# Antibody changes against a putative phage protein from Xenorhabdus bovienii

Target sequence: MKSLTLTIQKIIDIAKFAGLHIENQEIDTNAEFIIRKDVDVLQDDGSVYTGLVVFDAEYPEEGAMPIE

Starting antibody Fv, numbered sequentially along each chain: VH: EVQLVESGPALVKPTQTLTLTCSFSGFSLSDSYVPVSWIRQPPGKALEWLALIEIDDDDDYITYSSSLKTRLTISKDTSKSQVVLTMTNMDPVDTATYYCARLAYEYTSSDLTPYLWGRGTLVTVSS VL: QPVLTQPPSASGTPGQRVTISCSGSSSIIGSGGISWYQQVPGTAPKLLIYGTNKRASGVPDRFSGSKSATSASLAISGLQSEDEADYYCAAYVGSGPPYTVFGGGTKLTVL

The predicted pose of the binder on its target:
């Protein structure tokens, strides 16, 4: 199963579909985020999360965000 | 539960090629993002990192220890849930326990940290 | 040559507090989190501390970690006989091709 790549534009489109107001931002809407499956994450409390995780493709040092 | 087990020959002669296998149980490599490192430890000495493979669907991202990279090859066999390390031109100084480890991301930094280790396999290089 | 330097040995008596240092360049220690591993002779390393000061699951709170720009420290309070082991610090270097660096290790003896 492949990872899912979303541009910031696609993320904005999803937020608008959910009913959120997204004001025009000075952002590169072509920047990409990647969702990966079955990723292990060491959390702040010592626990290990395994599941879907979002990464900033250009700046992976910004962290690995669990989304489940 | 997820487990890693190293396998390979206990004895290797100088100049031979070593092939080590890291077998995973509890999940499939073809459906998961799996970062794996190989680390070795000569008897009575420190841990030494050898290689990283980040298994990501059809794309693998591979990094080798700079001092050993001409001798190392890391690959995957998803049908067998295995990661394979090959090391050419073995020498007695390569005698060590070889470990594979699964890495986890740290929540706030995306640092990769070895956290699940196999039990290790001792490889002796001797005539 | 390890880029992370640890004292080769440390010792203490039960109940004491001991610290193990890990020295390196600011580009290695200052740039990211430090992890610590415990290795009982004849066994694989076990993750104790990650992100400098976060305990892995199941690790007693008498183990703690800290760092400065060029040094990291593992502290063990209330020392127990089962703490006798080798201890390794480690750093992940993610800039450029990523790799892990281990310290030279410290043999802790409980007297």
């Amino acid at each position: 199963m492949k990872s899912l790549t979303l541009t910031i534009q696609k993320i904005i489109d999803i937020a608008k579909f959910a009913g959120l107001h997204i004001e025009n931002q000075e952002i590169d809407t072509n920047a990409e985020f990647i969702i990966r499956k079955d990723v292990d994450v060491l959390q702040d409390d010592g626990s290990v999360y395994t599941g879907l995780v979002v990464f900033d493709a250009e700046y992976p040092e910004e962290g690995a965000m669990p989304i489940e | 539960e997820v487990q890693l087990v190293e396998s390979g020959p206990a004895l290797v002669k100088p100049t031979q090629t070593l092939t080590l296998t890291c077998s995973f149980s509890g999940f499939s490599l073809s459906d998961s993002y799996v970062p794996v490192s190989w680390i070795r430890q000569p008897p009575g000495k420190a841990l030494e990192w050898l290689a990283l493979i980040e298994i990501d669907d059809d794309d693998d991202y591979i990094t080798y220890s700079s001092s050993l990279k001409t001798r190392l090859t890391i690959s995957k066999d998803t049908s067998k849930s295995q990661v394979v390390l090959t090391m050419t031109n073995m020498d007695p100084v390569d005698t060590a326990t070889y470990y594979c480890a699964r890495l986890a991301y740290e929540y706030t930094s995306s640092d990769l940290t070895p956290y699940l280790w196999g039990r290790g396999t001792l490889v002796t290089v001797s005539s | 040559q390890p880029v992370l330097t640890q004292p080769p040995s440390a010792s203490g008596t039960p109940g004491q507090r001991v610290t193990i240092s890990c020295s390196g360049s600011s580009s290695i220690i200052g740039s990211g989190g430090i992890s610590w591993y415990q290795q009982v002779p004849g066994t694989a390393p076990k993750l104790l501390i990650y992100g400098t000061n976060k305990r892995a699951s199941g690790v007693p709170d008498r183990f703690s970690g800290s760092k400065s720009a060029t040094s990291a420290s593992l502290a063990i309070s209330g020392l127990q006989s089962e703490d006798e082991a080798d201890y390794y610090c480690a750093a992940y270097v993610g800039s450029g091709p990523p790799y892990t660096v281990f310290g030279g290790g410290t043999k802790l003896t409980v007297l």

All structures and binding outcomes here are computed, not measured.

## Heavy-chain Y33R and Y105F

Q: Heavy-chain Y33 rests against target R36 and V39 and makes a backbone hydrogen bond with K37. Heavy-chain Y105 contacts target V39, F55 and A64, and its backbone pairs with D40 and L42. Are Y33R and Y105F together likely to harm binding?

A: Yes, they are predicted to be harmful, and the starting design remains the current lead. The mutant cannot be placed reliably. Arginine may be repelled by target R36, but the loss of the Y105 hydroxyl could also matter.

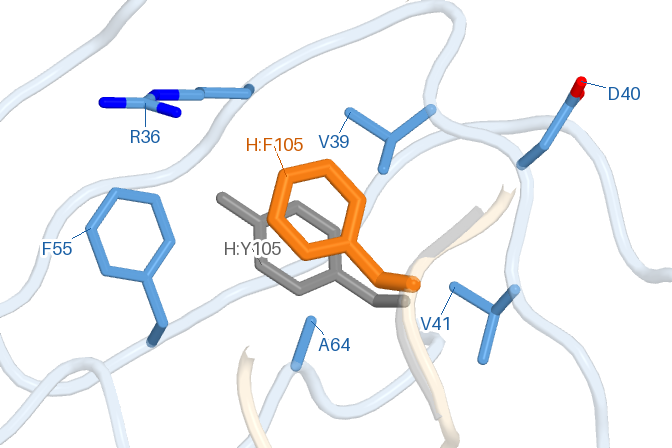
Heavy-chain Y105F near target V39, F55 and A64, with the old side chain gray, the new one orange and target residues blue. These views use one predicted model apiece and draw its polar contacts as dashes; the text goes by what most predictions agree on, which may be fewer bonds.

## Heavy-chain D31K

Q: Heavy-chain D31 only grazes target M1, K37 and D38. Is D31K predicted to be affinity-enhancing, affinity-reducing or affinity-neutral?

A: Affinity-reducing, by prediction, so it is dropped. Its binding position is uncertain. Charges act at a distance, and a negative side chain may suit the neighbourhood of target K37 even with little direct contact.

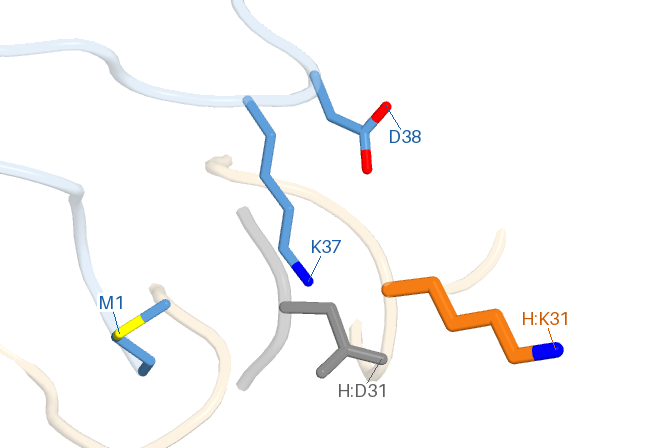
Heavy-chain D31K with target M1, K37 and D38.

## Heavy-chain Y105H and light-chain K54L

Q: Heavy-chain Y105 lies against target V39, F55 and A64, while light-chain K54 forms a salt bridge with target D44. Is binding predicted to be weaker or stronger with Y105H and K54L?

A: Weaker, and the current lead stands. Histidine keeps the backbone bonds and the F55 and A64 contacts but loses V39. Leucine touches D44 without pairing with its charge. Heavy-chain D57 also loses its hydrogen bond to target K2. Any of these losses could contribute.

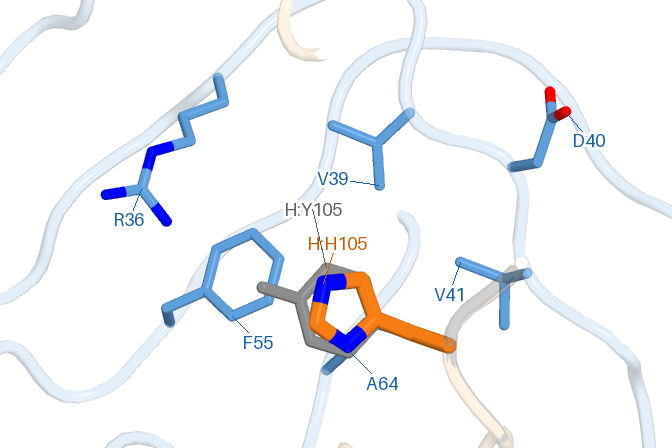
Heavy-chain Y105H with target V39, D40, F55 and A64.

## Heavy-chain S30M and light-chain Y50K

Q: Heavy-chain S30 has no lasting target contact. Light-chain Y50 covers target L42, Q43 and G46 and hydrogen-bonds to the backbone of the last two. Could you tell me whether S30M with Y50K is likely to hurt the interaction?

A: Yes, it is predicted to hurt badly, and both changes are discarded. No dependable bound structure emerges. Y50K is the likelier cause, since lysine cannot reproduce a flat ring tipped with a hydroxyl, though it is not tested alone.

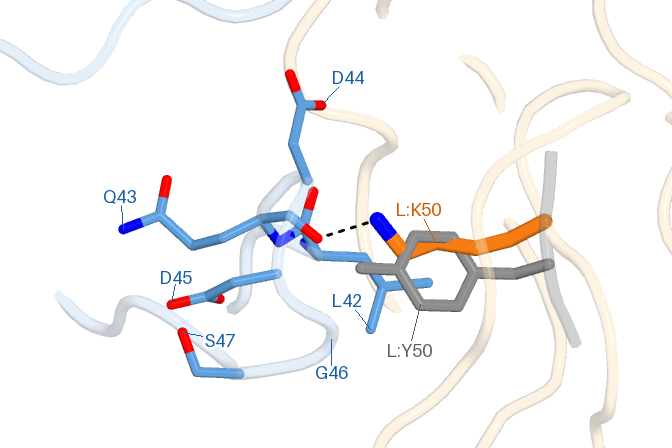
Light-chain Y50K with target L42, Q43 and G46.

## Light-chain S31R and G32S

Q: Neither light-chain S31 nor G32 touches the target consistently. In short, what is the expected effect of S31R with G32S?

A: They are expected to diminish binding, so the current lead stays. The mutant's placement is unclear, and the original contacts offer no explanation.

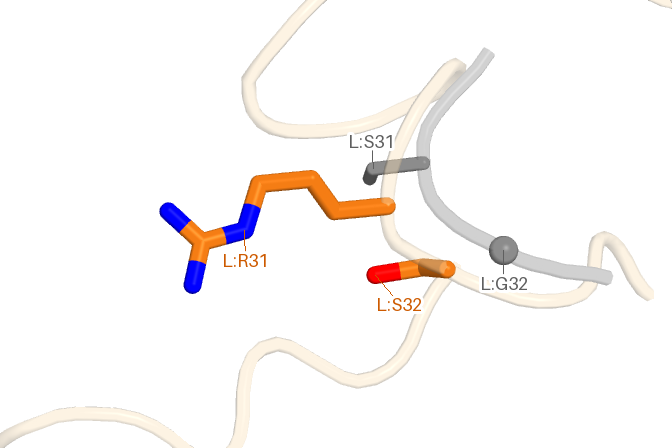
Light-chain S31R and G32S, with no target residue close enough to draw.

## Heavy-chain Y105M

Q: Heavy-chain Y105 meets target V39, F55 and A64 with its ring, and D40 and L42 with its backbone. Is Y105M likely to be harmful?

A: No, it is predicted to be about neutral, and tyrosine stays. Methionine keeps V39 and the backbone bonds but loses F55 and A64. Nearby, heavy-chain Y107 trades its target L42 and P66 contacts for D44, heavy-chain E106 approaches the like-charged D44, and heavy-chain R102 loses its bond to target D38. The ring appears dispensable when a flexible hydrophobic side chain replaces it.

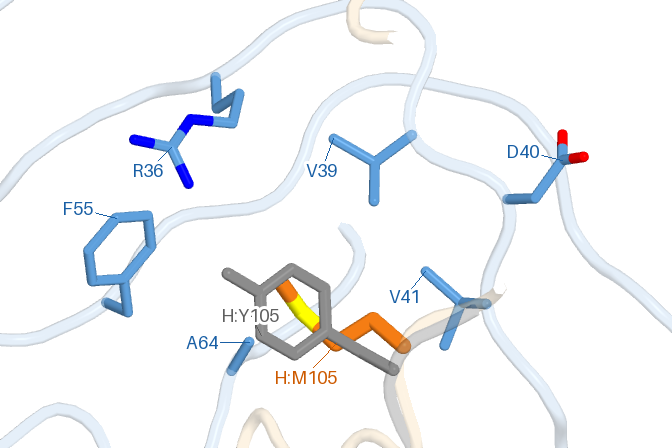
Heavy-chain Y105M with target V39, D40, F55 and A64.

## Heavy-chain Y105L and S110W

Q: Heavy-chain Y105 sits on target V39, F55 and A64. Heavy-chain S110 touches target P60 and hydrogen-bonds to its backbone. How would you categorise the predicted effect of Y105L with S110W on affinity?

A: Affinity-reducing, so neither is kept. The modelled complex is too uncertain to read. Tryptophan may crowd P60, or branched leucine may fit less well than methionine.

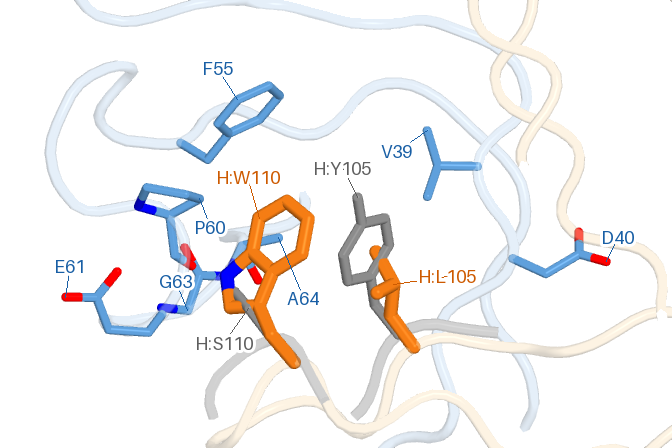
Heavy-chain Y105L and S110W with target V39, F55, P60 and A64.

## Heavy-chain D57E

Q: Heavy-chain D57 leans on target K2 and hydrogen-bonds to its backbone. Weaker or stronger: the binder with D57E?

A: Predicted weaker, so aspartate stays. There is no trustworthy structure to inspect. Since the charge is unchanged, glutamate's extra carbon may put its carboxylate in the wrong place.

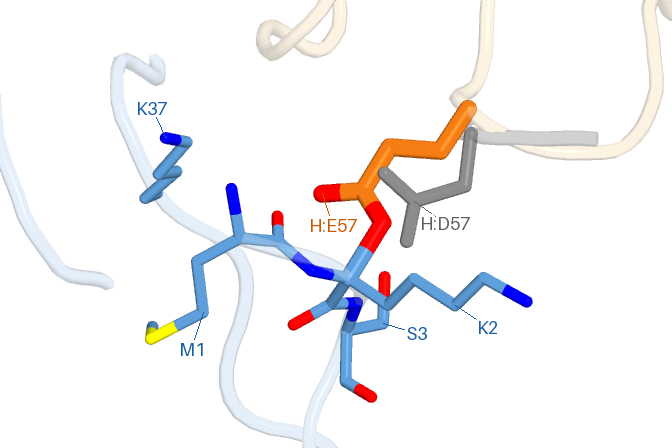
Heavy-chain D57E with target M1, K2, S3 and K37.

## Heavy-chain Y107E and S110G

Q: Heavy-chain Y107 contacts target V41, Q43 and P66 and pairs with the L42 backbone. Heavy-chain S110 bonds to target P60. Are Y107E and S110G likely to hurt the interaction?

A: No, they are predicted to help, and this mutant becomes the current lead. E107 retains V41, Q43 and L42, adds a backbone pairing with target A64, and hydrogen-bonds to the backbone of target D44 despite their like charges. G110 only brushes the target, and heavy-chain T108 gains a hydrogen bond to D44.

The new bonds may outweigh the lost P60 and P66 contacts, along with those of heavy-chain D57 to the target K2 backbone and light-chain Y50 against target G46. Neither change can be credited alone.

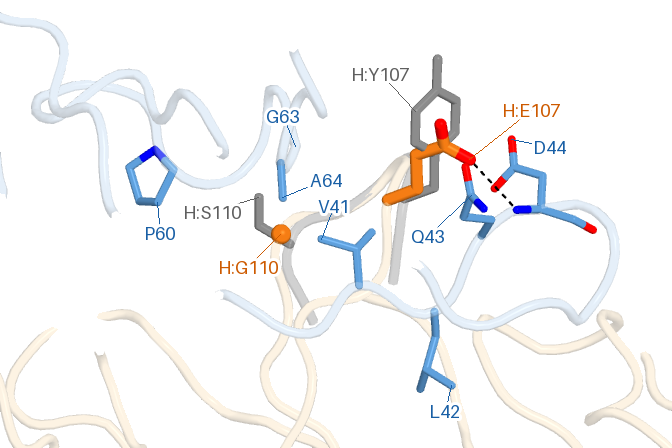
Heavy-chain Y107E and S110G with target V41, Q43, D44, P60 and A64.

## Heavy-chain D31Y and light-chain Y50R

Q: Heavy-chain D31 skims target K2, K37 and D38. Light-chain Y50 lies on target L42 and Q43 and bonds to the Q43 and G46 backbone. Briefly, what is the expected effect of D31Y with Y50R?

A: Binding is expected to fall sharply, and both changes are dropped. The mutant finds no reliable position. Both mutants with a positive side chain replacing Y50 fare very poorly, suggesting that tyrosine matters, although losing the D31 charge could contribute here.

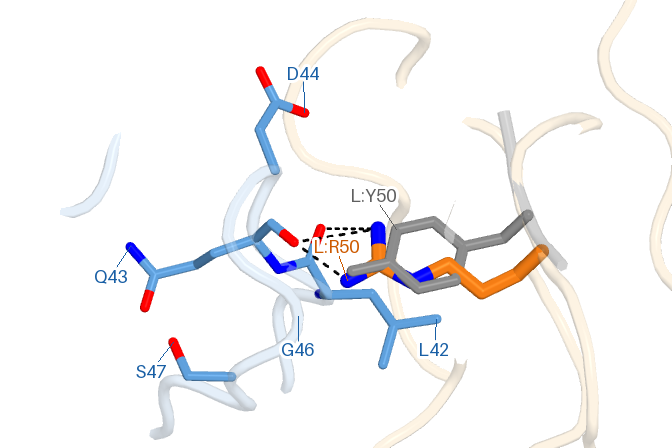
Light-chain Y50R with target L42, Q43 and G46.

## Light-chain A56F

Q: Light-chain A56 scarcely reaches target G46. Is A56F likely to be harmful?

A: No, it is predicted to be beneficial and joins the current lead. Phenylalanine settles onto target L42 and V48, and light-chain Y50 regains its packing against G46. The ring probably buries hydrophobic surface that alanine is too short to cover.

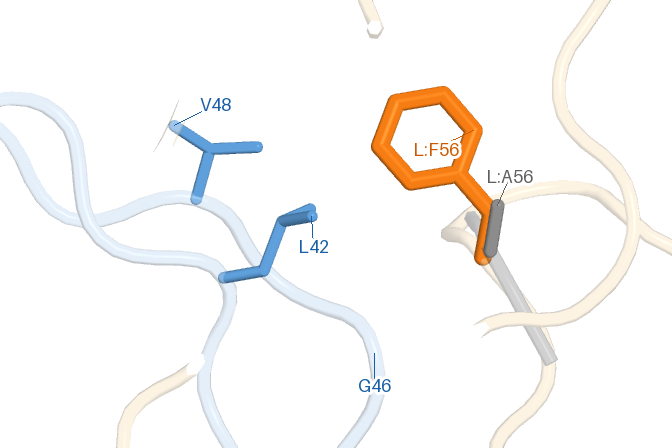
Light-chain A56F with target L42, G46 and V48.

## Heavy-chain E107Y and T108S

Q: Heavy-chain E107 contacts target V41 and Q43 and bonds to the backbone of L42, D44 and A64. Heavy-chain T108 hydrogen-bonds to target D44. Do E107Y and T108S enhance, reduce or preserve predicted affinity?

A: They reduce it, so E107 and T108 stay. Tyrosine recovers target P66 and keeps both backbone pairings, but loses Q43 and D44. Serine only grazes D44, and the salt bridge from light-chain K54 disappears. A looser hold on D44 is the likely cost.

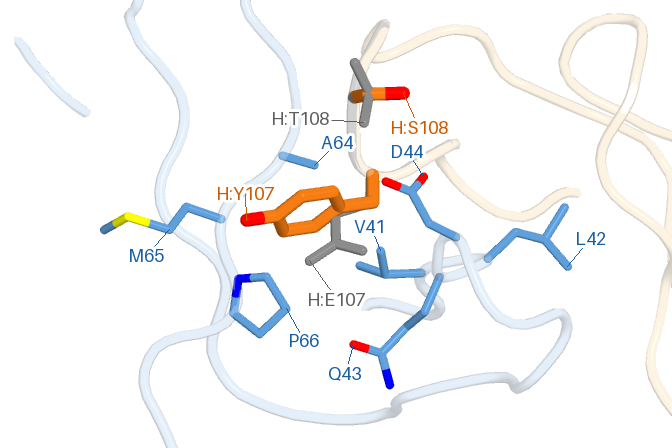
Heavy-chain E107Y and T108S with target V41, Q43, D44 and P66.

## Heavy-chain D58E and light-chain R55K

Q: Heavy-chain D58 makes no steady contact, and light-chain R55 just brushes target G46. Weaker or stronger with D58E and R55K?

A: Neither: predicted binding is about the same, and the current lead stands. E58 forms a salt bridge with target K2, while K55 stays marginal near target D45 and G46. The bridge may add little if water competes for its charges.

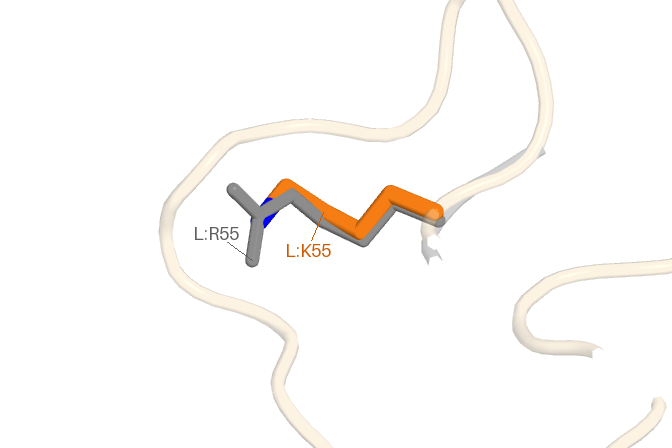
Light-chain R55K, with no target residue close enough to draw.

## Heavy-chain S32K and E107Y

Q: Heavy-chain S32 hydrogen-bonds to target D38, and heavy-chain E107 holds the target stretch from V41 to D44, plus A64. Could you say whether S32K with E107Y is likely to hurt?

A: Yes, a large loss is predicted, and neither change is kept. Lysine touches D38 but forms no hydrogen bond or salt bridge. Tyrosine again gives up Q43 and D44 for target P66. Heavy-chain T108 loses its D44 bond, and heavy-chain E106 nears that like charge. Disrupting both acidic sites may explain the size of the drop.

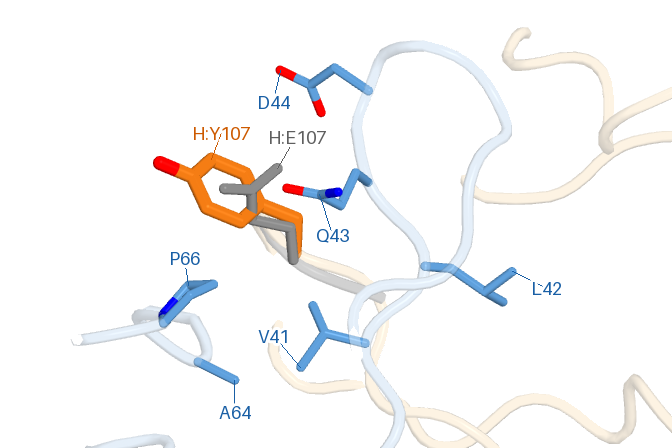
Heavy-chain E107Y with target V41, Q43, D44 and P66.

## Light-chain G32S and G94R

Q: Light-chain G32 and G94 both lack regular target contacts. What is the expected effect of G32S with G94R?

A: They are expected to enhance binding, and both enter the current lead. R94 reaches target E61, while S32 stays clear. The backbones of heavy-chain S32 and D56 gain hydrogen bonds to target K2, though D56 loses its salt bridge with target R36. Arginine plausibly suits the acidic E61, but no salt bridge appears and its contribution is not isolated.

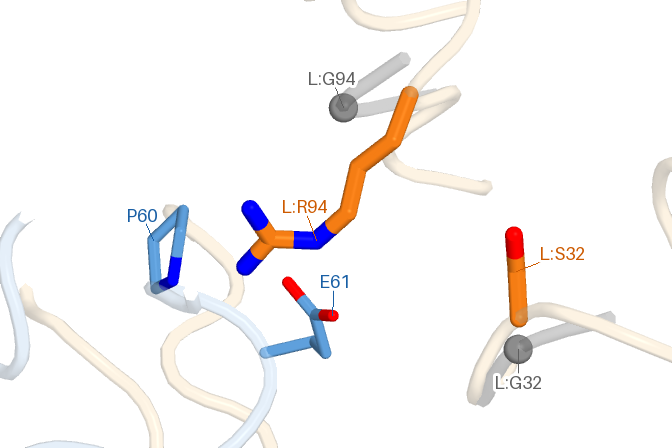
Light-chain G94R and G32S with target P60 and E61.

## Heavy-chain I55M

Q: Heavy-chain I55 has only a glancing contact with target K2. Is I55M likely to be harmful?

A: No, it is predicted to be roughly neutral, and isoleucine stays. The M55 backbone gains a hydrogen bond to K2 as the heavy-chain D56 backbone loses one, probably an even trade.

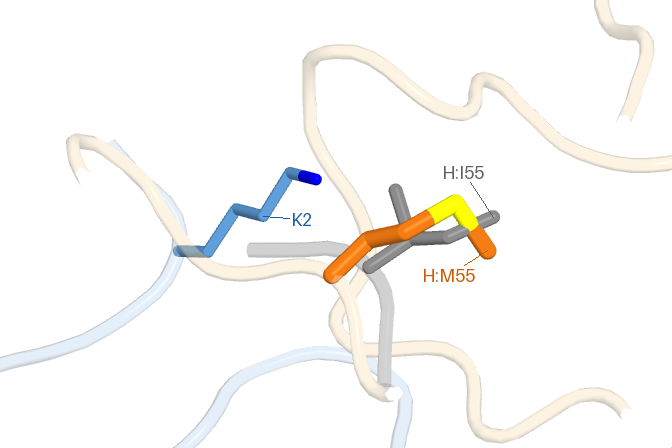
Heavy-chain I55M with target K2.

## The resulting design

The best design carries heavy-chain Y107E and S110G with light-chain G32S, A56F and G94R. It is predicted to bind far better than the start, with a confidently modelled interface.

Its sequence: VH: EVQLVESGPALVKPTQTLTLTCSFSGFSLSDSYVPVSWIRQPPGKALEWLALIEIDDDDDYITYSSSLKTRLTISKDTSKSQVVLTMTNMDPVDTATYYCARLAYEETSGDLTPYLWGRGTLVTVSS VL: QPVLTQPPSASGTPGQRVTISCSGSSSIIGSSGISWYQQVPGTAPKLLIYGTNKRFSGVPDRFSGSKSATSASLAISGLQSEDEADYYCAAYVRSGPPYTVFGGGTKLTVL

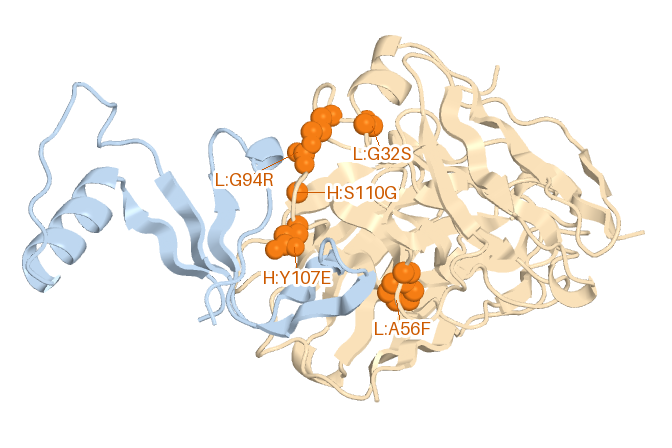
The whole final complex, with the target pale blue, the binder pale orange and side chains that differ from the start as orange spheres.

## What this target wants

The predictions favor backbone pairing between heavy-chain positions 105 and 107 and target D40, L42 and A64. Position 105 accepts tyrosine or methionine. Glutamate at 107 is favored in the company of T108 and G110. Around target L42 and V48, the predictions favor hydrophobic cover from heavy-chain A104 and Y115 and light-chain L47, Y50 and F56.

The target's acidic residues take well-placed polar or positive partners: heavy-chain S32 for D38, heavy-chain R102 and Y115 for D40, heavy-chain T108 and light-chain K54 for D44, and possibly light-chain R94 for E61. Near the target's basic K2, R36 and K37, the predictions favor keeping heavy-chain D31, Y33 and D57.

They argue against adding positive charge indiscriminately, notably at heavy-chain 31, and against lengthening heavy-chain D57. Paired changes also suggest avoiding positive side chains at heavy-chain 32 and 33 or light-chain 50, bulk at heavy-chain 110, and changes that remove the light-chain K54 salt bridge to target D44.